User: The target is a DUF3846 domain-containing protein from Eubacteriales: MTRCILIEPHKDAQIIFLEDTTYKTILSIIKGMIGRTPVAGMPNFYILADDEFLYKEGLEFNRRLDNYLFYGTLLVVNEDPDDPEAEGYISLTDEQVEWTMQNLGKAPDPSETPTEQEKMDYLKGAVSFYSF

The starting design is a 94-residue minibinder: GLQAEYKDGKITVTGLDESLKRQIADVLITLLDGSPAKLILKVFRFKFQGETKFHAKLEIFSKKFFLEVNSVDKSPEKAVELAARLAEEALRAN

Structure prediction before any mutation:
């Protein structure tokens, strides 16, 4: 059992336990092209999402984090630092869970949905560089 | 989506034609200097204000850093070229 955090649009973040974190299992949750977004200062910590979210109809806005926009279902995961090429993930640490609940825990107000111009501004040259 | 990997001084790109593969390789291979990194290039077609445009997202994952760049152009080839230039600039600056 692997502790992860599930974040669905319009819902507060939820701690879940997966029997495995294989590609097939994660694909069944994300239901699209899986993208991984790291968080500055948090090694091995990733937010998984459908990477086509800006263009798919029917994916709802979910969360903002720094200069990232997230749509659709999100899964927060921890990569094994001793085997980063392993296909699976390991359980979130208590610190990672606490960070997630503080920063992504509460569903945003519907008025926080990005406009189409905000999405275009993001696409026109956003650059993010994180050191580990 | 399209994916690229940089390993052992080589860039491997899946899903691009050969000319785009060379554009990515020529710009980035010398800056990575043999360090292992995973490159993921994604190109999305979309419409904005009635015009068809292309968004290129290039991600570089390494043990020491993560870099993401984004670009938009009417031509998918130009969007990729712009993303590669943004990545080059960011790597030189850091």
């Amino acid at each position: 059992m692997t502790r992860c955090i599930l974040i669905e649009p319009h819902k507060d973040a939820q701690i879940i336990f997966l029997e495995d974190t294989t590609y097939k299992t994660i694909l069944s949750i994300i239901k699209g092209m899986i993208g991984r977004t790291p968080v500055a200062g948090m090694p091995n910590f990733y937010i998984l999402a459908d990477d086509e979210f800006l263009y798919k109809e029917g994916l709802e806005f979910n969360r903002r984090l720094d200069n990232y926009l997230f749509y659709g279902t999100l899964l927060v995961v921890n990569e094994d630092p001793d085997d980063p090429e392993a296909e699976g993930y390991i359980s979130l640490t208590d610190e990672q869970v606490e960070w997630t609940m503080q920063n992504l825990g509460k569903a945003p107000d519907p008025s926080e949905t990005p406009t189409e111009q905000e999405k275009m501004d993001y696409l026109k040259g956003a650059v993010s560089f994180y050191s580990f | 989506g399209l994916q690229a990997e940089y390993k052992d001084g080589k860039i491997t790109v899946t899903g691009l034609d050969e000319s785009l593969k060379r554009q990515i390789a020529d710009v980035l291979i010398t800056l990575l200097d043999g360090s292992p990194a995973k490159l993921i290039l994604k190109v999305f077609r979309f419409k904005f204000q009635g015009e068809t445009k292309f968004h290129a997202k290039l991600e570089i994952f390494s043990k020491k850093f993560f870099l993401e760049v984004n670009s938009v152009d009417k031509s998918p080839e130009k969007a990729v070229e712009l993303a590669a230039r943004l990545a080059e600039e960011a790597l030189r600056a850091n």

How does it sit?

Expert: Every structure and outcome here is a computed prediction, not a measurement. The binder's sixth strand pairs with a target strand, with backbone hydrogen bonds from binder Lys64, Phe66, Glu68 and Asn70 to the target's Gly125–Phe132 stretch. Binder Phe44, Phe46 and Phe48 cover a patch including target Tyr55, Met120 and Leu123, while binder Lys42 and Lys57 form salt bridges with target Asp51.

User: Take the binder substitutions Phe44→Tyr, Glu59→Gln, Lys64→Arg and Ala90→Ser. Phe44 lies against target Asp51, Glu52 and Tyr55, Glu59 is near that Asp51, Lys64 bonds to target Phe132, and Ala90 grazes target Val127. How does this variant stack up against the start?

Expert: Roughly level in predicted binding, so the start remains the current lead. Tyr44 hydrogen-bonds to target Asp51, Gln59 removes a like-charge pairing, Arg64 keeps the backbone bond, and Ser90 stays peripheral. These favorable-looking changes bring no net gain.

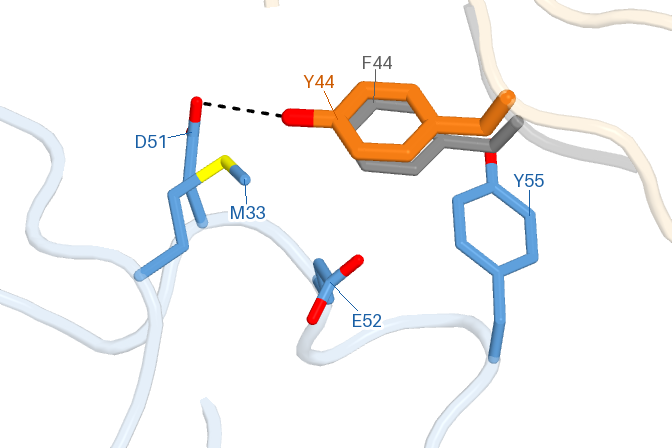
Phe44→Tyr near target Asp51, Glu52 and Tyr55, with the old side chain gray, the new one orange and target residues blue. Here and below, any dashes link polar atoms that lie close in one sampled model; the description keeps to bonds found in a majority of the models.

User: Phe46 touches target Tyr55, Met120 and Leu123, and Phe66 touches target Pro38, Tyr130 and Phe132. Would Phe46→Thr with Phe66→Tyr strengthen the grip?

Expert: No, predicted binding stays about where it is, and neither is kept. Tyr66 preserves the ring's contacts, while Thr46 reaches only target Tyr55. Binder Phe61 gains contact with target Arg36 and Tyr46, perhaps compensating.

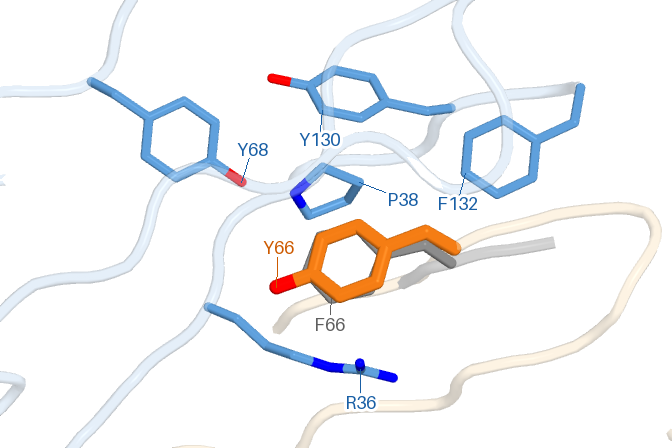
Phe66→Tyr beside target Pro38, Tyr130 and Phe132.

User: Do Phe66→Ser, at that same site, and Asn94→Phe, at the terminal residue touching target Phe129, make a better or a worse binder?

Expert: A worse one, by prediction. The variant cannot be placed reliably on the target, so its contacts are unknown. Losing the ring at 66 is a plausible cause, but Phe94 may contribute.

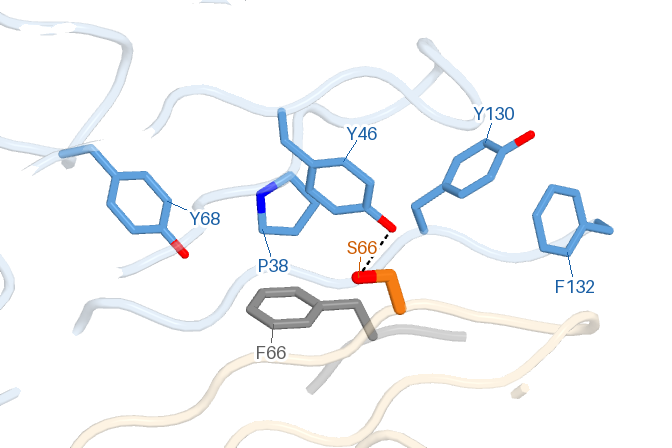
Phe66→Ser with target Pro38, Tyr46, Tyr68, Tyr130 and Phe132.

User: Phe54 makes no lasting target contact, His55 hydrogen-bonds to target Tyr55 and touches target Leu123, and Ser71 grazes that leucine. Following Phe54→His, His55→Asn and Ser71→Thr, how does binding compare?

Expert: It is predicted to improve, and this becomes the current lead. His54 stays off the interface and Asn55 makes only light contact, but Thr71 gains a backbone hydrogen bond to target Leu123, and binder Leu86 meets target Gly125 and Val127. Threonine favors strands, so it may help extend the pairing, though its effect is not isolated.

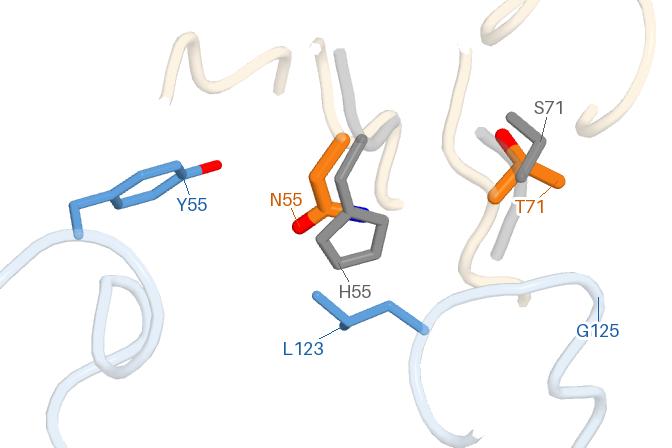
His55→Asn and Ser71→Thr near target Tyr55, Leu123 and Gly125.

User: Glu59 now brushes target Arg36, while Glu68 rests against target Tyr68 and bonds to the backbone of target Ser128. Where does Glu59→Asp with Glu68→Pro stand against the current lead?

Expert: Behind it in the predictions. The shorter Asp59 loses touch with the target. Pro68 keeps a backbone bond but trades target Tyr68 for Ser128 and Tyr130. Proline has no amide hydrogen to donate and probably suits a paired strand poorly.

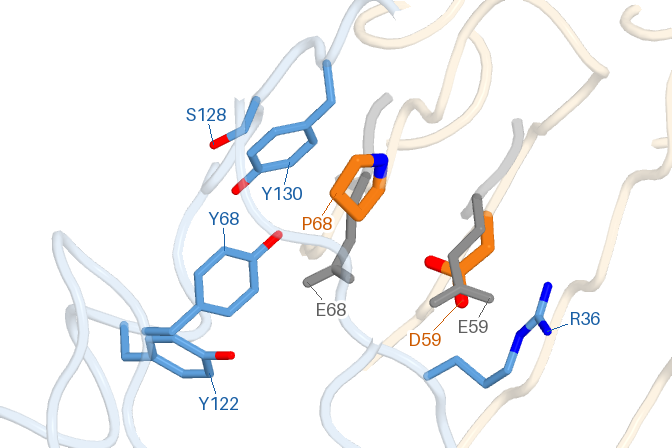
Glu68→Pro and Glu59→Asp with target Arg36, Tyr68, Ser128 and Tyr130.

User: Leu28 is off the interface, and Ser62, in a loop, just reaches target Phe132. Would Leu28→Asn with Ser62→Ala tighten binding?

Expert: Yes, the predicted grip strengthens, and both carry forward. Neither residue gains a contact, but binder Arg22 forms a salt bridge with target Glu52, Ile24 meets target Met33, and Phe61 meets target Tyr46. The effect looks indirect, perhaps through how the third strand settles.

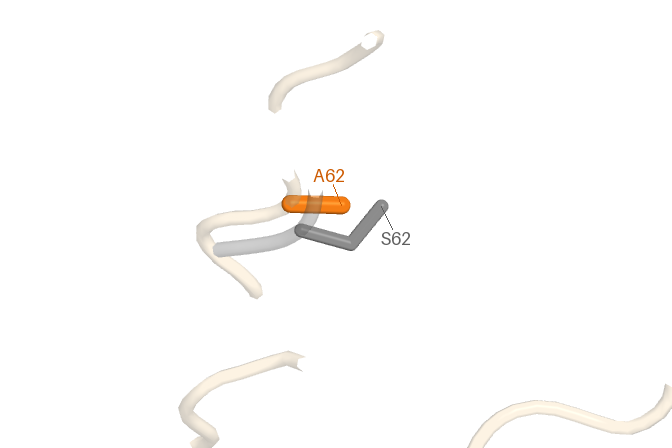
Ser62→Ala, with no target residue close enough to be drawn.

User: Phe66 still lies among target Pro38, Tyr130 and Phe132, and Val69 rests on target Val127. Is the binder better or worse with Phe66→Leu and Val69→Pro?

Expert: Far worse in predicted binding. Leu66 keeps the same neighbors, but Pro69 only skims target Ala126 and Val127, and binder Phe61 loses target Tyr46. Proline distorting the paired strand is the likelier culprit, although leucine may share the blame.

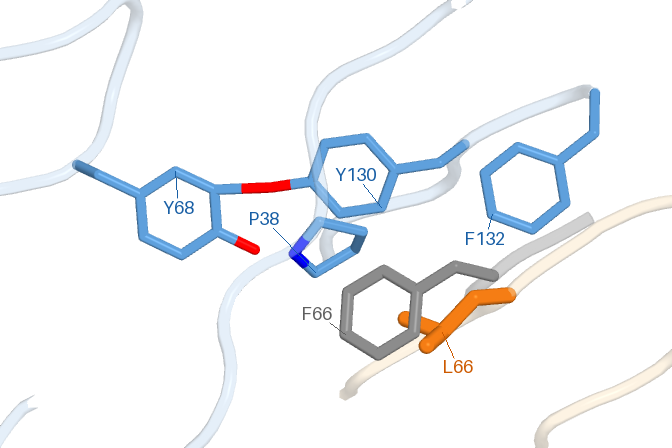
Phe66→Leu among target Pro38, Tyr68, Tyr130 and Phe132.

User: Asn28 has no target partner, and Asn55 now hydrogen-bonds to target Tyr55. After the reversions Asn28→Leu and Asn55→His, how does the binder compare?

Expert: It is predicted to bind worse, so both asparagines stay. His55 keeps the hydrogen bond and adds target Leu123, yet binder Arg22 and Ile24 lose target Glu52 and Met33. Those contacts arrive and depart with Asn28, suggesting that it supports them indirectly.

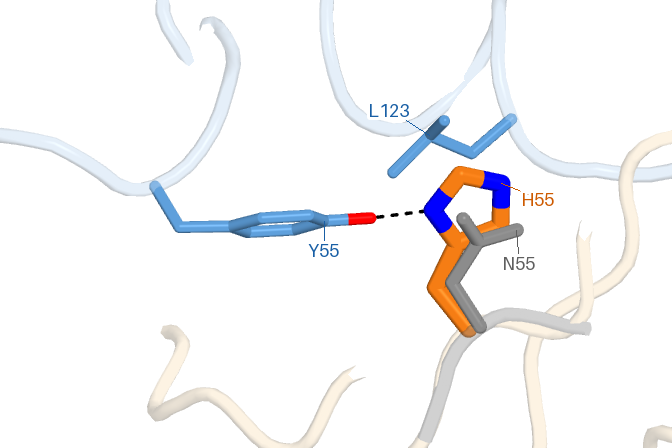
Asn55→His beside target Tyr55 and Leu123.

User: Consider Phe44→Lys, Phe66→Trp, Val69→Ile and Ala90→Ile. Phe44 touches target Met33, Glu52 and Tyr55, Phe66 and Val69 sit as before, and Ala90 skims target Val127 and Phe129. How does this variant stack up?

Expert: It falls behind in predicted binding. Lys44 forms a salt bridge with target Glu52 but loses Met33. Trp66 additionally reaches target Tyr68 and Ser128, Ile69 keeps target Val127, and Ile90 meets target Phe129. However, binder Thr71 loses its backbone bond and Leu86 leaves target Val127, so the added bulk may disturb the fit.

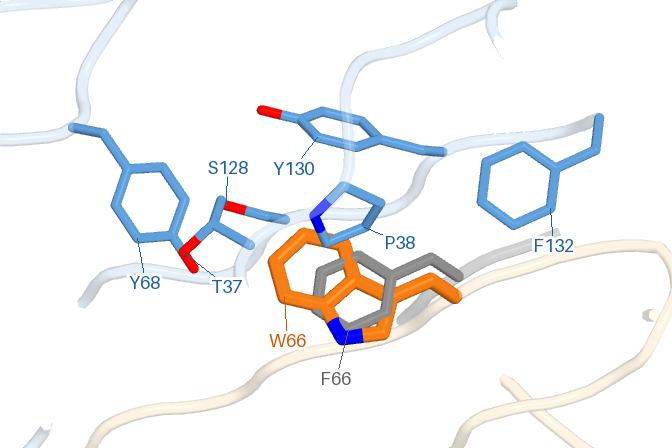
Phe66→Trp with target Pro38, Tyr68, Ser128, Tyr130 and Phe132.

User: Glu59 only brushes target Arg36, and Leu82, in the helix, has no target partner. Would Glu59→Gln with Leu82→Glu strengthen the grip?

Expert: Yes, by prediction, giving a new current lead. Gln59 hydrogen-bonds to the backbone of target Arg36, plausibly because its amide can donate a bond where glutamate cannot. Glu82 stays off the interface. The earlier Gln59 variant lacks this bond and comes out level, so context seems to matter.

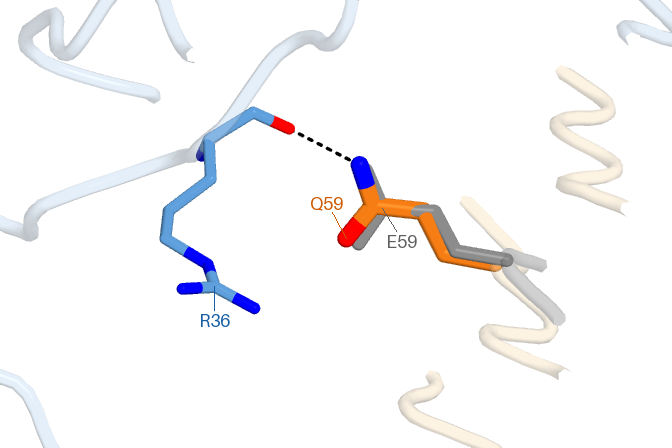
Glu59→Gln beside target Arg36.

User: Neither Gln3, in the first strand, nor Ser75, in a loop, holds the target. Do Gln3→Glu and Ser75→Asp make a better or a worse binder?

Expert: Neither; predicted binding is comparable, and the current lead stands. Both new acids remain without target partners, which probably explains the lack of effect.

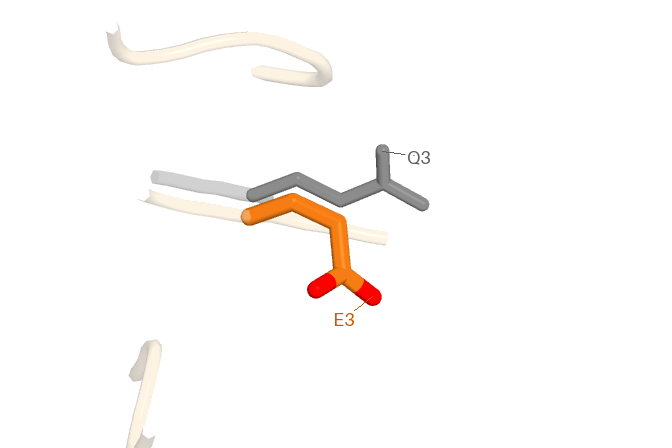
Gln3→Glu, with no target residue near enough to be drawn.

User: Lys38, in the fourth strand, also lacks a steady partner. Following Gln3→Glu with Lys38→Arg, how does binding compare?

Expert: It is computed to be comparable, and neither is adopted. Glu3 again makes no contact. Arg38 approaches target Arg36, a like-charge pairing that appears tolerated.

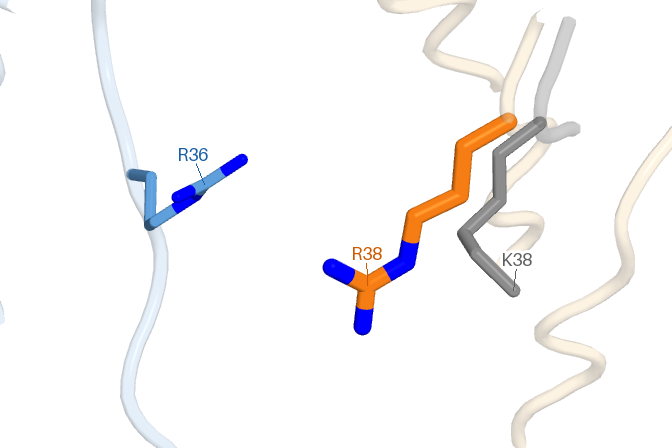
Lys38→Arg near target Arg36.

User: Ile24 touches target Met33, Phe46 touches target Tyr55 and Met120, and Phe65 touches target Phe129. Where do Ile24→Glu, Phe46→Ser and Phe65→Tyr leave the design?

Expert: Far behind the current lead in predicted binding. Tyr65 keeps its partner, but Glu24 hardly reaches target Met33, Ser46 loses target Met120, and binder Phe44 loses target Tyr55. Thinning hydrophobic cover at both methionines probably hurts. The earlier Thr46 variant holds level, so a small residue at 46 may not be the whole explanation.

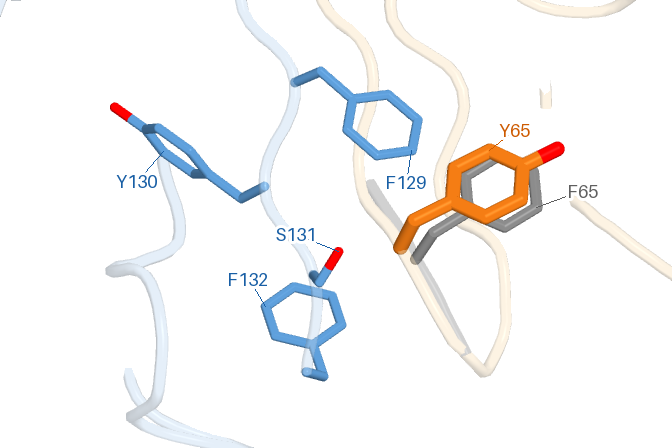
Phe65→Tyr with target Phe129, Tyr130, Ser131 and Phe132.

User: Arg22 touches target Met33 and pairs with target Glu52, while Lys38, Ser75 and Pro76 have no steady partners. Would Arg22→Lys, Lys38→Arg, Ser75→Asp and Pro76→Gly strengthen binding?

Expert: Yes, the predictions favor it, and it becomes the current lead. Lys22 keeps the same contacts, Arg38 nears target Arg36, and Asp75 and Gly76 stay clear. Binder Phe48 gains target Gln117, and Phe61 gains target Arg36. Earlier variants with Arg38 or Asp75 are level, hinting at Lys22 or Gly76, but the contacts do not settle it.

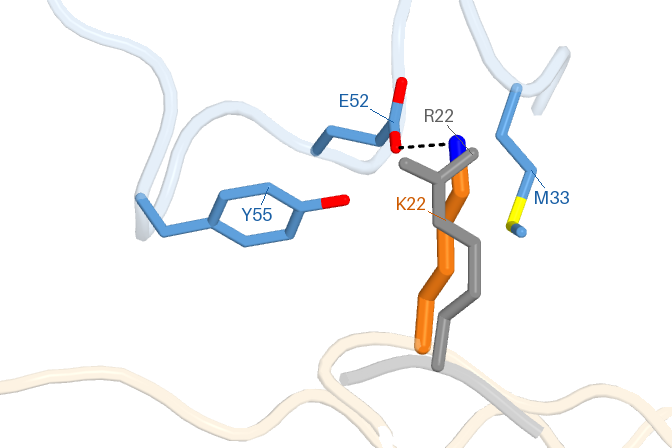
Arg22→Lys near target Met33, Glu52 and Tyr55.

User: Phe61 lies against target Arg36 and Tyr46, and Phe66 against target Pro38, Tyr130 and Phe132. Is the binder better or worse with Phe61→Arg and Phe66→Arg?

Expert: Worse, as modelled. Arg66 hydrogen-bonds to target Tyr46 but gives up side-chain packing with Tyr130. Arg61 replaces ring contacts with a positive charge near target Arg36, and binder Gln59 loses its bond there. Repulsion and poorer packing probably both contribute.

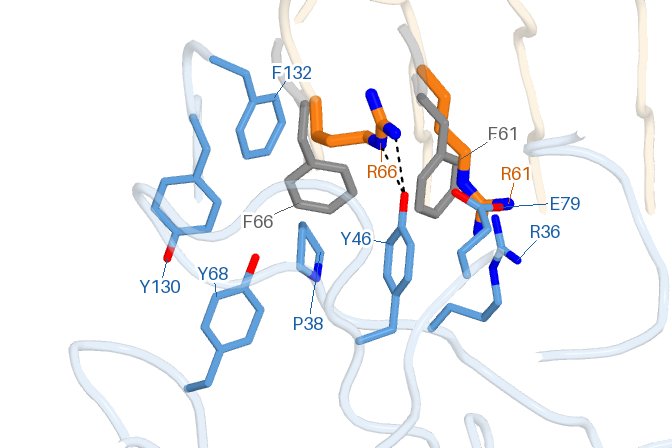
Phe66→Arg and Phe61→Arg with target Arg36, Pro38, Tyr46, Tyr130 and Phe132.

User: Thr14, in the second strand, is off the interface, and Phe61 sits as before. Following Thr14→Val and Phe61→Tyr, how does binding compare?

Expert: It is predicted to weaken, so the current lead stays. Val14 makes no contact. Tyr61 keeps target Tyr46 and swaps packing against target Arg36 for a hydrogen bond to its backbone. That may be a poor trade, though Val14 could also matter.

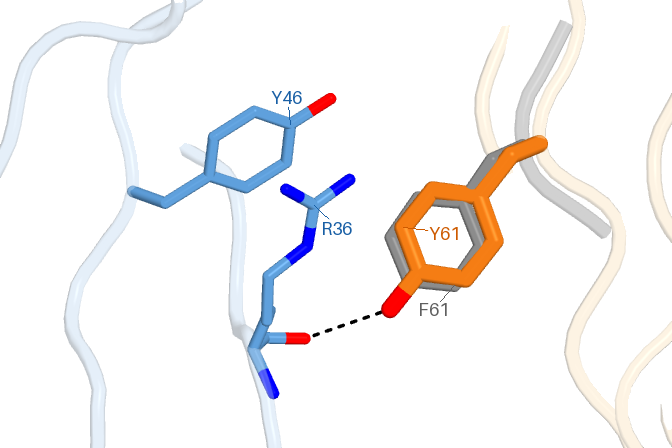
Phe61→Tyr beside target Arg36 and Tyr46.

User: Which design is best overall?

Expert: The current lead, which has a confidently modelled interface and far better predicted binding than the start. It carries Lys22, Asn28, Arg38, His54, Asn55, Gln59, Ala62, Thr71, Asp75, Gly76 and Glu82.

Its sequence is: GLQAEYKDGKITVTGLDESLKKQIADVNITLLDGSPARLILKVFRFKFQGETKHNAKLQIFAKKFFLEVNTVDKDGEKAVEEAARLAEEALRAN

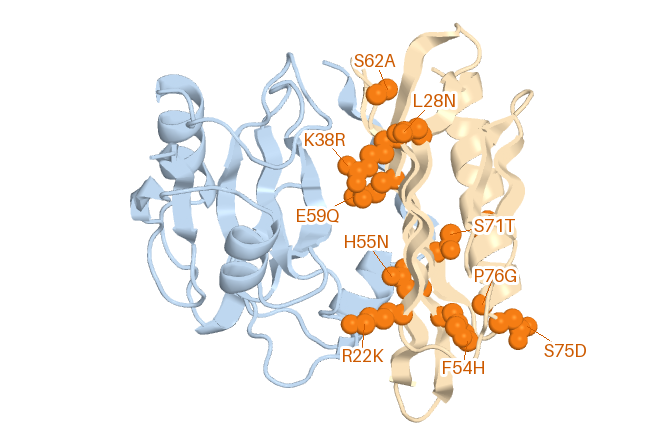
The whole final complex, with the target pale blue, the binder pale orange and side chains that differ from the start as orange spheres.

User: What does this target want from a binder?

Expert: The predictions favor a regular strand at binder positions 64–71, paired along target Leu123–Phe132, with Val69 against target Val127 and Thr71 bonding at the end. They favor phenylalanine at 61 against target Arg36 and Tyr46, and phenylalanine, or possibly tyrosine, at 66 against target Pro38, Tyr130 and Phe132. Binder Phe44, Phe46 and Phe48 supply hydrophobic cover across target Met33, Tyr55 and Met120.

Among polar contacts, they favor binder lysines at 22, 42 and 57 facing target Glu52 and Asp51, and Gln59 at the backbone of target Arg36. Binder Asn28 may help indirectly.

They disfavor proline in the paired strand, arginines replacing the rings at 61 and 66, several enlargements at once around that strand, and stripping cover from both target methionines. Because every variant combines substitutions, these preferences are inferences from groups of changes.